One arginine stands out on the face this binder covers. It sits on a β-strand, and the binder meets it with several side chains at once: one acid pairs with it, while a positive charge also lies close by. Around it are greasy side chains, a few acids and serines, and a tryptophan, so the site asks for more than one kind of chemistry.

The target is a DUF2845 domain-containing protein from Pseudoalteromonas, and the binder is an 89-residue helical minibinder. Every structure here is a computer model, and every verdict on a change is likewise a calculation, not a laboratory measurement.

Target sequence: MNNAFRRLATTLAGSVLVAASNLAYADLSLLPLPEDFTTRMTVEKKYPMVLDGFTRLSDNEVTDFYQSKLGEPLNITSDIGRFTLFYDVNGHPVRISVYQRDEWTEISAMVSAANE

Starting binder sequence: NEKLEELKALFKPLLAEIKKDKSEEAIQEFVEEIIEYIKENKITEEDFASVLFEVYEYARKHSPLSPEEMDFLSEIAKEIYKEVQKINQ

The two are predicted to dock like this:
Amino acid sequence: MNNAFRRLATTLAGSVLVAASNLAYADLSLLPLPEDFTTRMTVEKKYPMVLDGFTRLSDNEVTDFYQSKLGEPLNITSDIGRFTLFYDVNGHPVRISVYQRDEWTEISAMVSAANE
Amino acid sequence: NEKLEELKALFKPLLAEIKKDKSEEAIQEFVEEIIEYIKENKITEEDFASVLFEVYEYARKHSPLSPEEMDFLSEIAKEIYKEVQKINQ
Repeated sequence: MNNAFRRLATTLAGSVLVAASNLAYADLSLLPLPEDFTTRMTVEKKYPMVLDGFTRLSDNEVTDFYQSKLGEPLNITSDIGRFTLFYDVNGHPVRISVYQRDEWTEISAMVSAANE
Repeated sequence: NEKLEELKALFKPLLAEIKKDKSEEAIQEFVEEIIEYIKENKITEEDFASVLFEVYEYARKHSPLSPEEMDFLSEIAKEIYKEVQKINQ
């Protein structure tokens, strides 16, 4: 019996409080997304802004997409099953981690506050 | 930051339970513990965002969670985020 879990679901119904904080939103337009991107989660009120989701583009196509939108990355690092693109967009550090799965590519991104 | 490391550590049992068999009772207890920590330590939205990014990185690399398990984690993260927003009103 999950009364606390049901209270958590009831807390979701109070999403009006989320809308009241729109004035402090980080600028999501600093992070382009593929047209078919499905967002799973965002934290976007203030910097750092964090986003997670997936696209049908392959990892190479994701890289090409970001190059066409943002230009050459400042750096690219790779790890087993992941690579990360690093950008500076209008003074904001942007990290884009790319995970290729069988049918889709997962993207996690973080946009930090501007360095000034 | 000690608080951020402690909060990340509280997510690890939750990730393990999601991977195992998603016992609702166990998940509820872990989520309640995370929410209590956030309230007691007045975790900011900025700190939560940083922790969440690292939790997602850990979940994909070390658990690793499947896409369906990541969807489930994301629904839980949305619940927790609403509590963070309430505290930071």

The arginine is Arg40 of the target. In the starting model, binder Asp71 forms a salt bridge with it, Ser74 packs against it, and the side chain of Lys78 hydrogen-bonds to its backbone. Binder Arg60 is the nearby like charge. Most contacts come from the binder's helices 3 and 4. Each step below changes the best design so far and is compared with it.

### Step 1: p.Ala77Ser + p.Glu79Leu

What happens when two helix 4 positions change together, one gaining a hydroxyl and the other trading its charge for a greasy side chain? Binder Ala77 makes only slight contact with target Met41, and Glu79 packs against target Leu8.

The pair is predicted to destabilize the complex strongly, so the starting design remains the best design so far. The model gives no dependable placement for the changed binder, so its new contacts can't be read. Nothing here shows which substitution does the harm, or why.

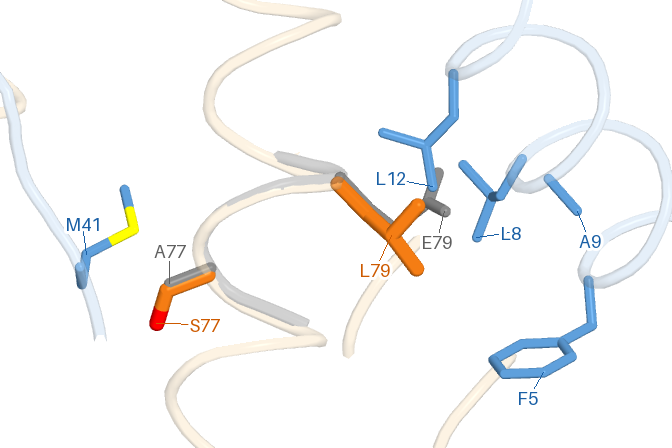
Close-up of p.Ala77Ser + p.Glu79Leu, laid onto the earlier design's pose, near target Leu8 and Met41, with the old side chains gray, the new ones orange and the target's residues blue. In every panel, a dashed line is a polar contact in that particular model; a bond that most other predictions lack is treated as absent in the text.

### Step 2: p.Arg60Ala + p.Tyr81Met

How much depends on a long, charged side chain in helix 3 and an aromatic one in helix 4? Binder Arg60 forms salt bridges with target Asp52 and Glu106, packs on Tyr99 and hydrogen-bonds to Ser108, though it also lies near the like charge of Arg40. Binder Tyr81 packs on Met41 and Val43.

The calculation strongly disfavors the pair, and the best design so far stands. Again no reliable pose emerges. Alanine can't carry the charge that Arg60 brings to the two acids, which probably contributes, but Tyr81 changes too, so the loss can't be assigned to either one.

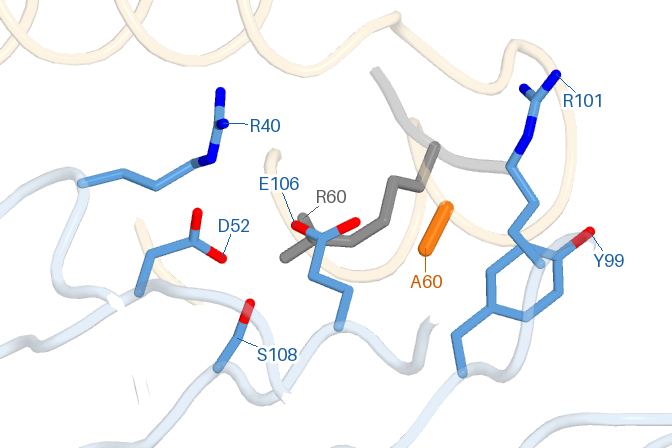
Close-up of p.Arg60Ala, with target Arg40, Asp52, Tyr99, Glu106 and Ser108 among the residues drawn.

### Step 3: p.Glu83Asp

Can shortening an acid matter where it has no lasting contact with the target? Binder Glu83, in helix 4, is such a residue, and aspartate keeps its negative charge.

The predicted effect is negative, and the substitution is not kept. The new model is too uncertain to supply contacts, and the old ones offer no explanation. The result is a reminder that a residue away from the interface is not automatically free to change.

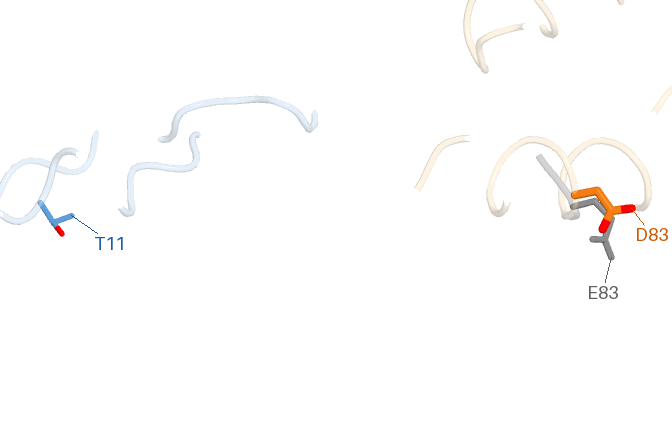
Close-up of p.Glu83Asp, with target Thr11 drawn.

### Step 4: p.Tyr81Asp

What if Tyr81 alone changes, this time to a small acid? The tyrosine lies in helix 4 and packs against target Met41 and Val43.

Predicted affinity falls, and Tyr81 stays. No trustworthy pose is available for Asp81. The likely reason is polarity: a short, charged side chain is a poor partner for two greasy residues that an aromatic ring can cover.

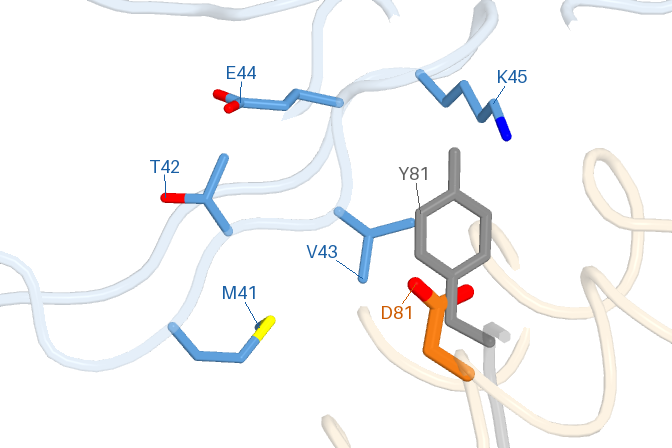
Close-up of p.Tyr81Asp, with target Met41, Val43 and Lys45 among the residues drawn.

### Step 5: p.Arg60Lys

Does position 60 need arginine itself, or will another long, positive side chain do? In the best design so far, Arg60 bridges to target Asp52 and Glu106, hydrogen-bonds to Ser108 and packs on Tyr99, with Arg40 close by.

The substitution is predicted to stabilize the complex, and p.Arg60Lys is carried forward. Lys60 keeps both salt bridges and the hydrogen bond, and still sits near Arg40. Its packing moves from Tyr99 to Glu106, while binder Pro67 loses its packing on Arg101. The retained positive charge plausibly explains why lysine is tolerated; the contacts don't show why it does better than arginine.

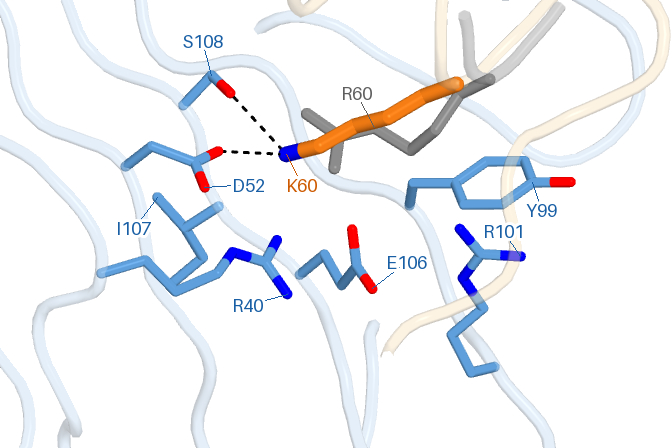
Close-up of p.Arg60Lys, with target Arg40, Asp52, Tyr99, Glu106 and Ser108 among the residues drawn.

### Step 6: p.Leu52Asp

What does an acid do in place of a leucine in the middle of helix 3? Binder Leu52 packs against target Met41.

The calculation comes down heavily against it, and leucine is retained. Without a dependable pose, the new contacts remain unknown. Still, exchanging a greasy side chain for a charged one beside methionine probably costs favorable packing.

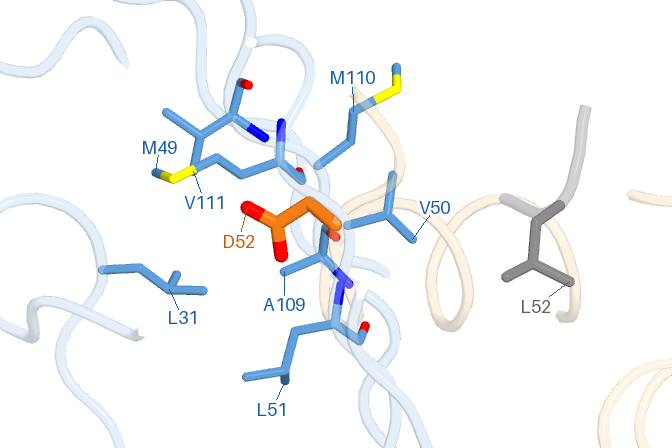
Close-up of p.Leu52Asp, laid onto the earlier design's pose, with target Val50 and Met110 among the residues drawn.

### Step 7: p.Asp71Gln

Is it enough for position 71 to be polar, or does its charge count? Binder Asp71, in helix 4, forms the salt bridge with target Arg40. Glutamine is longer and neutral.

Predicted affinity falls, so aspartate stays. Gln71 packs on Arg40 but no longer pairs with its charge, and Lys60 also loses its salt bridge with Glu106. The missing negative charge opposite Arg40 is the likeliest reason.

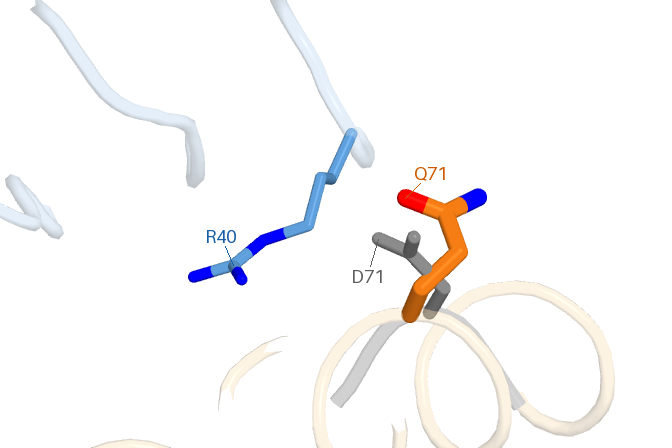
Close-up of p.Asp71Gln, with target Arg40 drawn.

### Step 8: p.Ala49Leu

Would a larger greasy side chain fill more of the surface than a small one? Binder Ala49 is in helix 3 and packs on target Val43 and Pro48.

This substitution is predicted to destabilize the complex by a wide margin, and alanine remains. The model doesn't settle on a firm placement for Leu49. Its extra bulk may not fit where alanine does, though without a reliable pose that is only an inference.

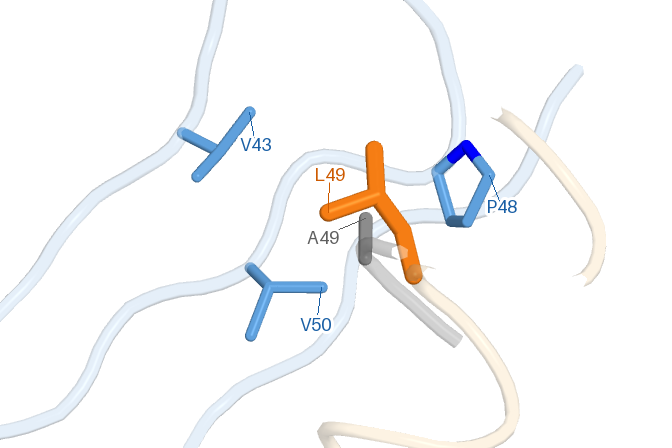
Close-up of p.Ala49Leu, with target Val43, Pro48 and Val50 drawn.

### Step 9: p.Glu24Leu

Can a new greasy contact be added from helix 2? Binder Glu24 has no stable contact with the target, and leucine replaces its charge with a nonpolar side chain.

The predicted effect is strongly negative, and the substitution is dropped. Yet Leu24 does gain packing on target Phe5, and binder Glu75 gains packing on Leu12. Elsewhere, Glu54 loses its salt bridge with Arg95. These contacts don't account for so large a drop; they do show that an added contact need not mean a better design.

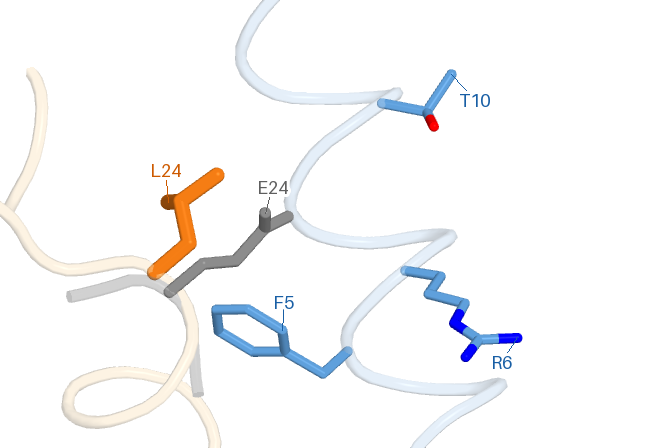
Close-up of p.Glu24Leu, with target Phe5, Arg6 and Thr10 drawn.

### Step 10: p.Glu32His + p.Glu79Pro

What follows from changing two residues that have no steady contact in the best design so far? Binder Glu32 is in helix 2, and Glu79 is in helix 4.

The calculation finds no clear difference, and the earlier design is kept. His32 and Pro79 make no steady contact either. Small changes appear elsewhere: Ala49 gains packing on Val50, and Glu57 gains packing and a hydrogen bond with Tyr99, while Glu54 loses its bridge to Arg95 and Lys78 its packing on Met41. Together they bring no visible net benefit.

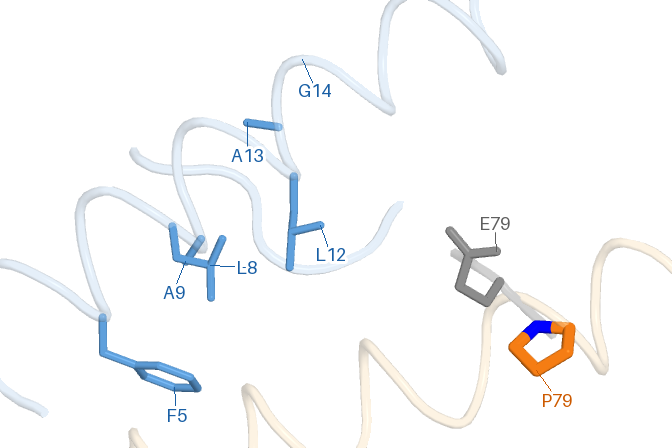
Close-up of p.Glu79Pro, with target Phe5, Leu8 and Leu12 among the residues drawn.

### Step 11: p.Pro67His

What can an aromatic, polar side chain do at the start of helix 4? Binder Pro67 packs on target Trp104.

Here the substitution is very strongly favored, and p.Pro67His joins the best design so far. His67 keeps the packing on Trp104, adds packing on Phe54 and forms a hydrogen bond with Glu106. The other contact changes are the same ones seen in step 10, where they came with no gain, so they are unlikely to be the main cause. Histidine's mix of aromatic and polar character seems to suit this spot.

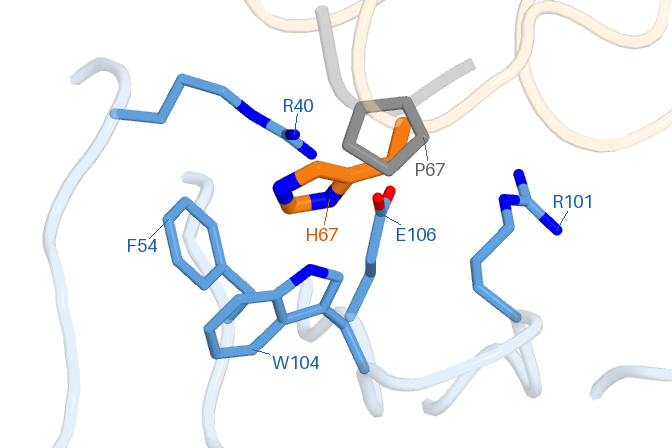
Close-up of p.Pro67His, with target Phe54, Trp104 and Glu106 among the residues drawn.

### Step 12: p.Tyr56Leu + p.Glu57Asp

How does the interface respond when two neighbors in helix 3 both become smaller? Binder Tyr56 packs on target Met41 and Asp52. Glu57 bridges to Arg82, hydrogen-bonds to Ser97 and Tyr99, and packs on Tyr99.

Predicted affinity rises, and both substitutions are carried forward. The binder shifts on the target. Leu56 now packs on Asp52 and Ser108, while Asp57 packs on and hydrogen-bonds to Ser97. Leu52 gains Val50, Phe53 gains Ser97, and Glu54 regains its bridge to Arg95; Ala49 loses Val50, and Lys60 loses its bridge to Asp52. Smaller side chains may permit this new fit, but the two can't be credited separately.

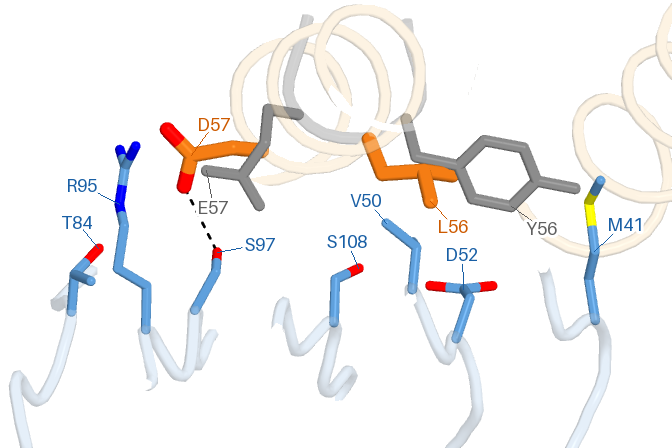
Close-up of p.Tyr56Leu + p.Glu57Asp, with target Met41, Asp52, Ser97 and Ser108 among the residues drawn.

### Step 13: p.Leu56Arg

With an acid nearby, would a positive charge at position 56 help? Binder Leu56 packs on target Asp52 and Ser108.

The complex is predicted to be far less stable, and leucine remains. Arg56 does form a salt bridge with Asp52, and His67 gains hydrogen bonds to Arg40. But Leu52 loses Val50, and both Phe53 and Asp57 lose their packing on Ser97. Arginine's greater size probably disturbs the neighboring fit, at a cost the new bridge doesn't repay.

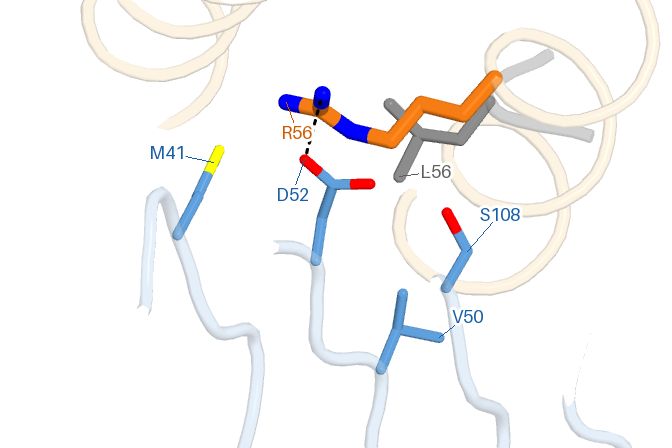
Close-up of p.Leu56Arg, with target Met41, Val50, Asp52 and Ser108 drawn.

### Step 14: p.Leu65Ala + p.Ala77Asp

What if a loop leucine is trimmed while a helix 4 alanine becomes an acid? The backbone of binder Leu65 hydrogen-bonds to target Arg101, and Ala77 packs on Met41.

The pair is disfavored by the calculation, and neither change is kept. Ala65 and Asp77 retain only marginal contact with their former partners. Binder Tyr81 also loses Met41, and Ala49 loses Val43. A charged group beside methionine is a plausible part of the problem, but the two substitutions remain entangled.

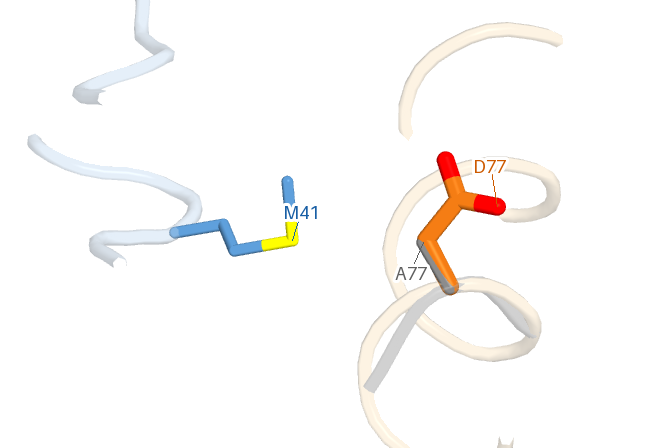
Close-up of p.Ala77Asp, with the old binder laid onto the new pose and target Met41 drawn.

### Step 15: p.Leu52Ile

Does position 52 need only a greasy side chain, or does shape matter too? Binder Leu52 now packs on target Met41 and Val50. Isoleucine has the same number of atoms, branched differently.

The predicted effect is negative, so leucine stays. Ile52 keeps Met41 but loses Val50, and Tyr81 loses its own packing on Met41. Ser74 gains hydrogen bonds to Arg40 and Asp52, without rescuing the result. The changed shape probably fits this patch less well.

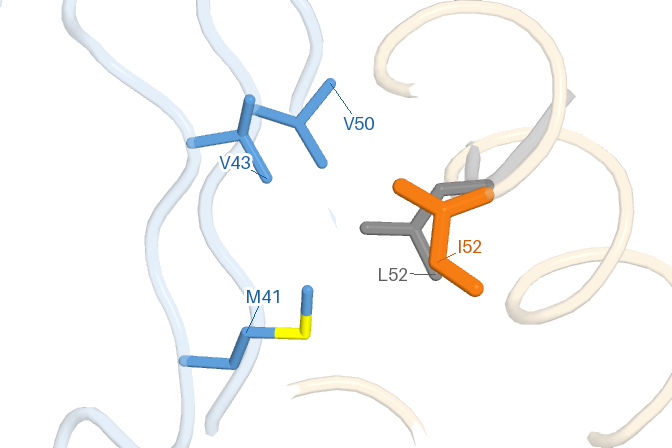
Close-up of p.Leu52Ile, with target Met41, Val43 and Val50 drawn.

### Step 16: p.Glu54Met + p.Ser74Gly

What if one substitution removes a salt bridge and another removes a small side chain? Binder Glu54 pairs with target Arg95, and Ser74 packs on Arg40.

Predicted affinity is essentially unchanged, and the best design so far stays as it is. Met54 finds no steady partner, and Gly74 has only faint contact with Arg40 and Met41. The lost contacts may contribute little, although offsetting effects can't be excluded from the pair alone.

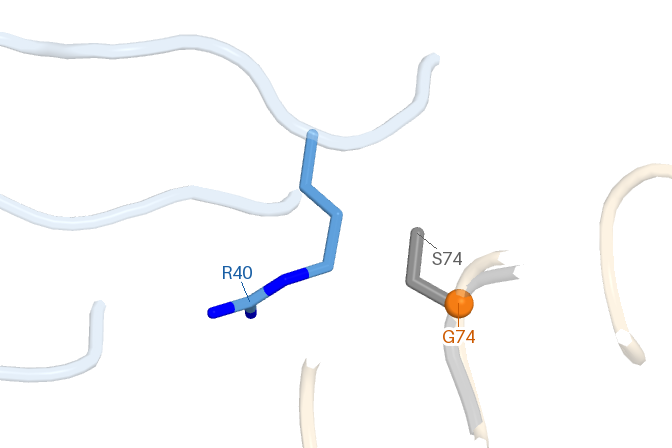
Close-up of p.Ser74Gly, with the old binder laid onto the new pose and target Arg40 drawn.

### Step 17: p.Glu46Leu + p.Lys61Phe

Can two charged helix 3 residues give way to greasy ones? Binder Glu46 bridges to target Lys46 and packs on it and Pro48. Lys61 packs on Arg82 and Phe83, hydrogen-bonds to Thr84, and makes a backbone hydrogen bond to Arg82.

The pair is predicted to weaken the complex greatly, and both charged residues remain. Leu46 keeps only Pro48, while Phe61 packs on Asp79, Ile80, Arg82 and Tyr99. Ala49, Phe53 and Leu56 each lose a contact. Losing the charge opposite Lys46 may hurt, but the shares of the two substitutions are unknown.

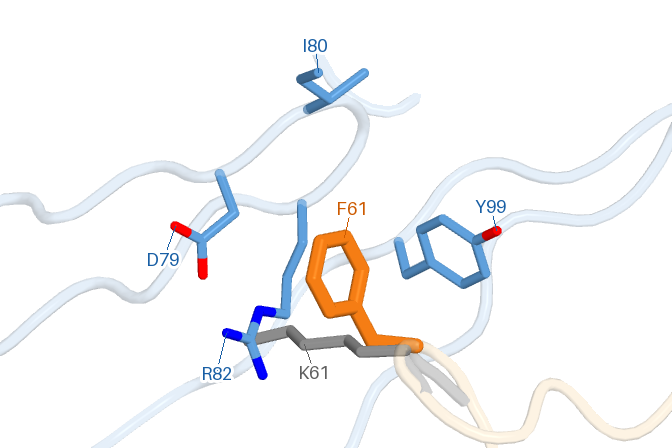
Close-up of p.Lys61Phe, with the old binder laid onto the new pose and target Asp79, Ile80, Arg82 and Tyr99 drawn.

### Step 18: p.Ser74Gly

What does the serine at position 74 contribute on its own? It packs on target Arg40 from helix 4, and glycine has no side chain to do the same.

The calculation sees no meaningful change, and serine is kept. Gly74 is left with slight contact to Arg40 and Met41. Serine's packing is probably worth little here, which also suggests that the neutral result of step 16 hides no large effect from Glu54.

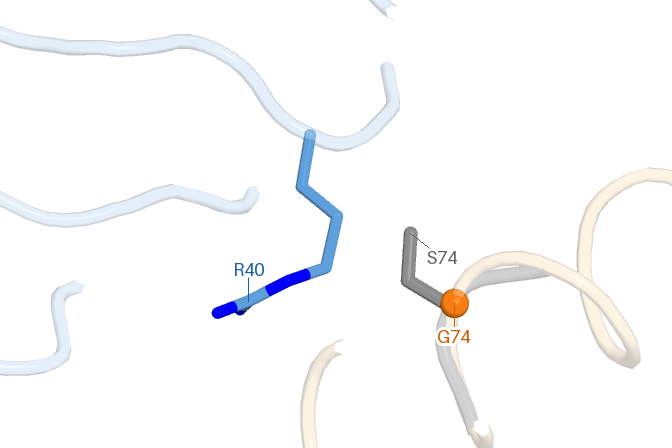
Close-up of p.Ser74Gly, with the old binder laid onto the new pose and target Arg40 drawn.

### The design that results

The overall best is the design reached at step 12. It carries p.Arg60Lys, p.Pro67His, p.Tyr56Leu and p.Glu57Asp, and is predicted to bind far better than the starting design.

Final binder sequence: NEKLEELKALFKPLLAEIKKDKSEEAIQEFVEEIIEYIKENKITEEDFASVLFEVLDYAKKHSPLSHEEMDFLSEIAKEIYKEVQKINQ

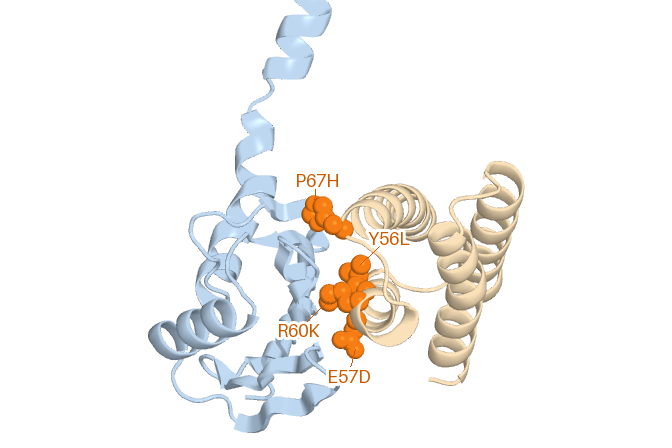
The whole final complex, with the target pale blue, the binder pale orange and the side chains that differ from the start shown as orange spheres.

### What this target wants from a binder

The predictions favor a snug, greasy strip along helix 3. Leucine suits position 52, by target Met41 and Val50, where both an acid and isoleucine do worse. Position 49 favors small alanine over leucine. Phe53 touches many target residues in the final model, but it is never varied, so its importance is untested. Leucine at 56 and aspartate at 57 help as a pair, and arginine at 56 is strongly disfavored.

Around that strip, polar groups need the right partners. Position 60 favors lysine over arginine, near Glu106 and Ser108; alanine fails there, but only alongside a change at 81. Position 71 wants a negative charge facing Arg40. Position 67 favors histidine, which can pack on Phe54 and Trp104 and hydrogen-bond to Glu106. At 81, tyrosine against Met41 and Val43 is preferred to aspartate.

Position 74 tolerates glycine, and position 54 appears tolerant too. The paired losses involving 46 and 61, 65 and 77, or 77 and 79 call for caution rather than firm rules. The things to avoid are charge against the greasy patch, bulk where the fit is close, and the assumption that each new contact helps. Residues 24 and 83 add a final warning: changes away from the main contacts can still carry a predicted cost.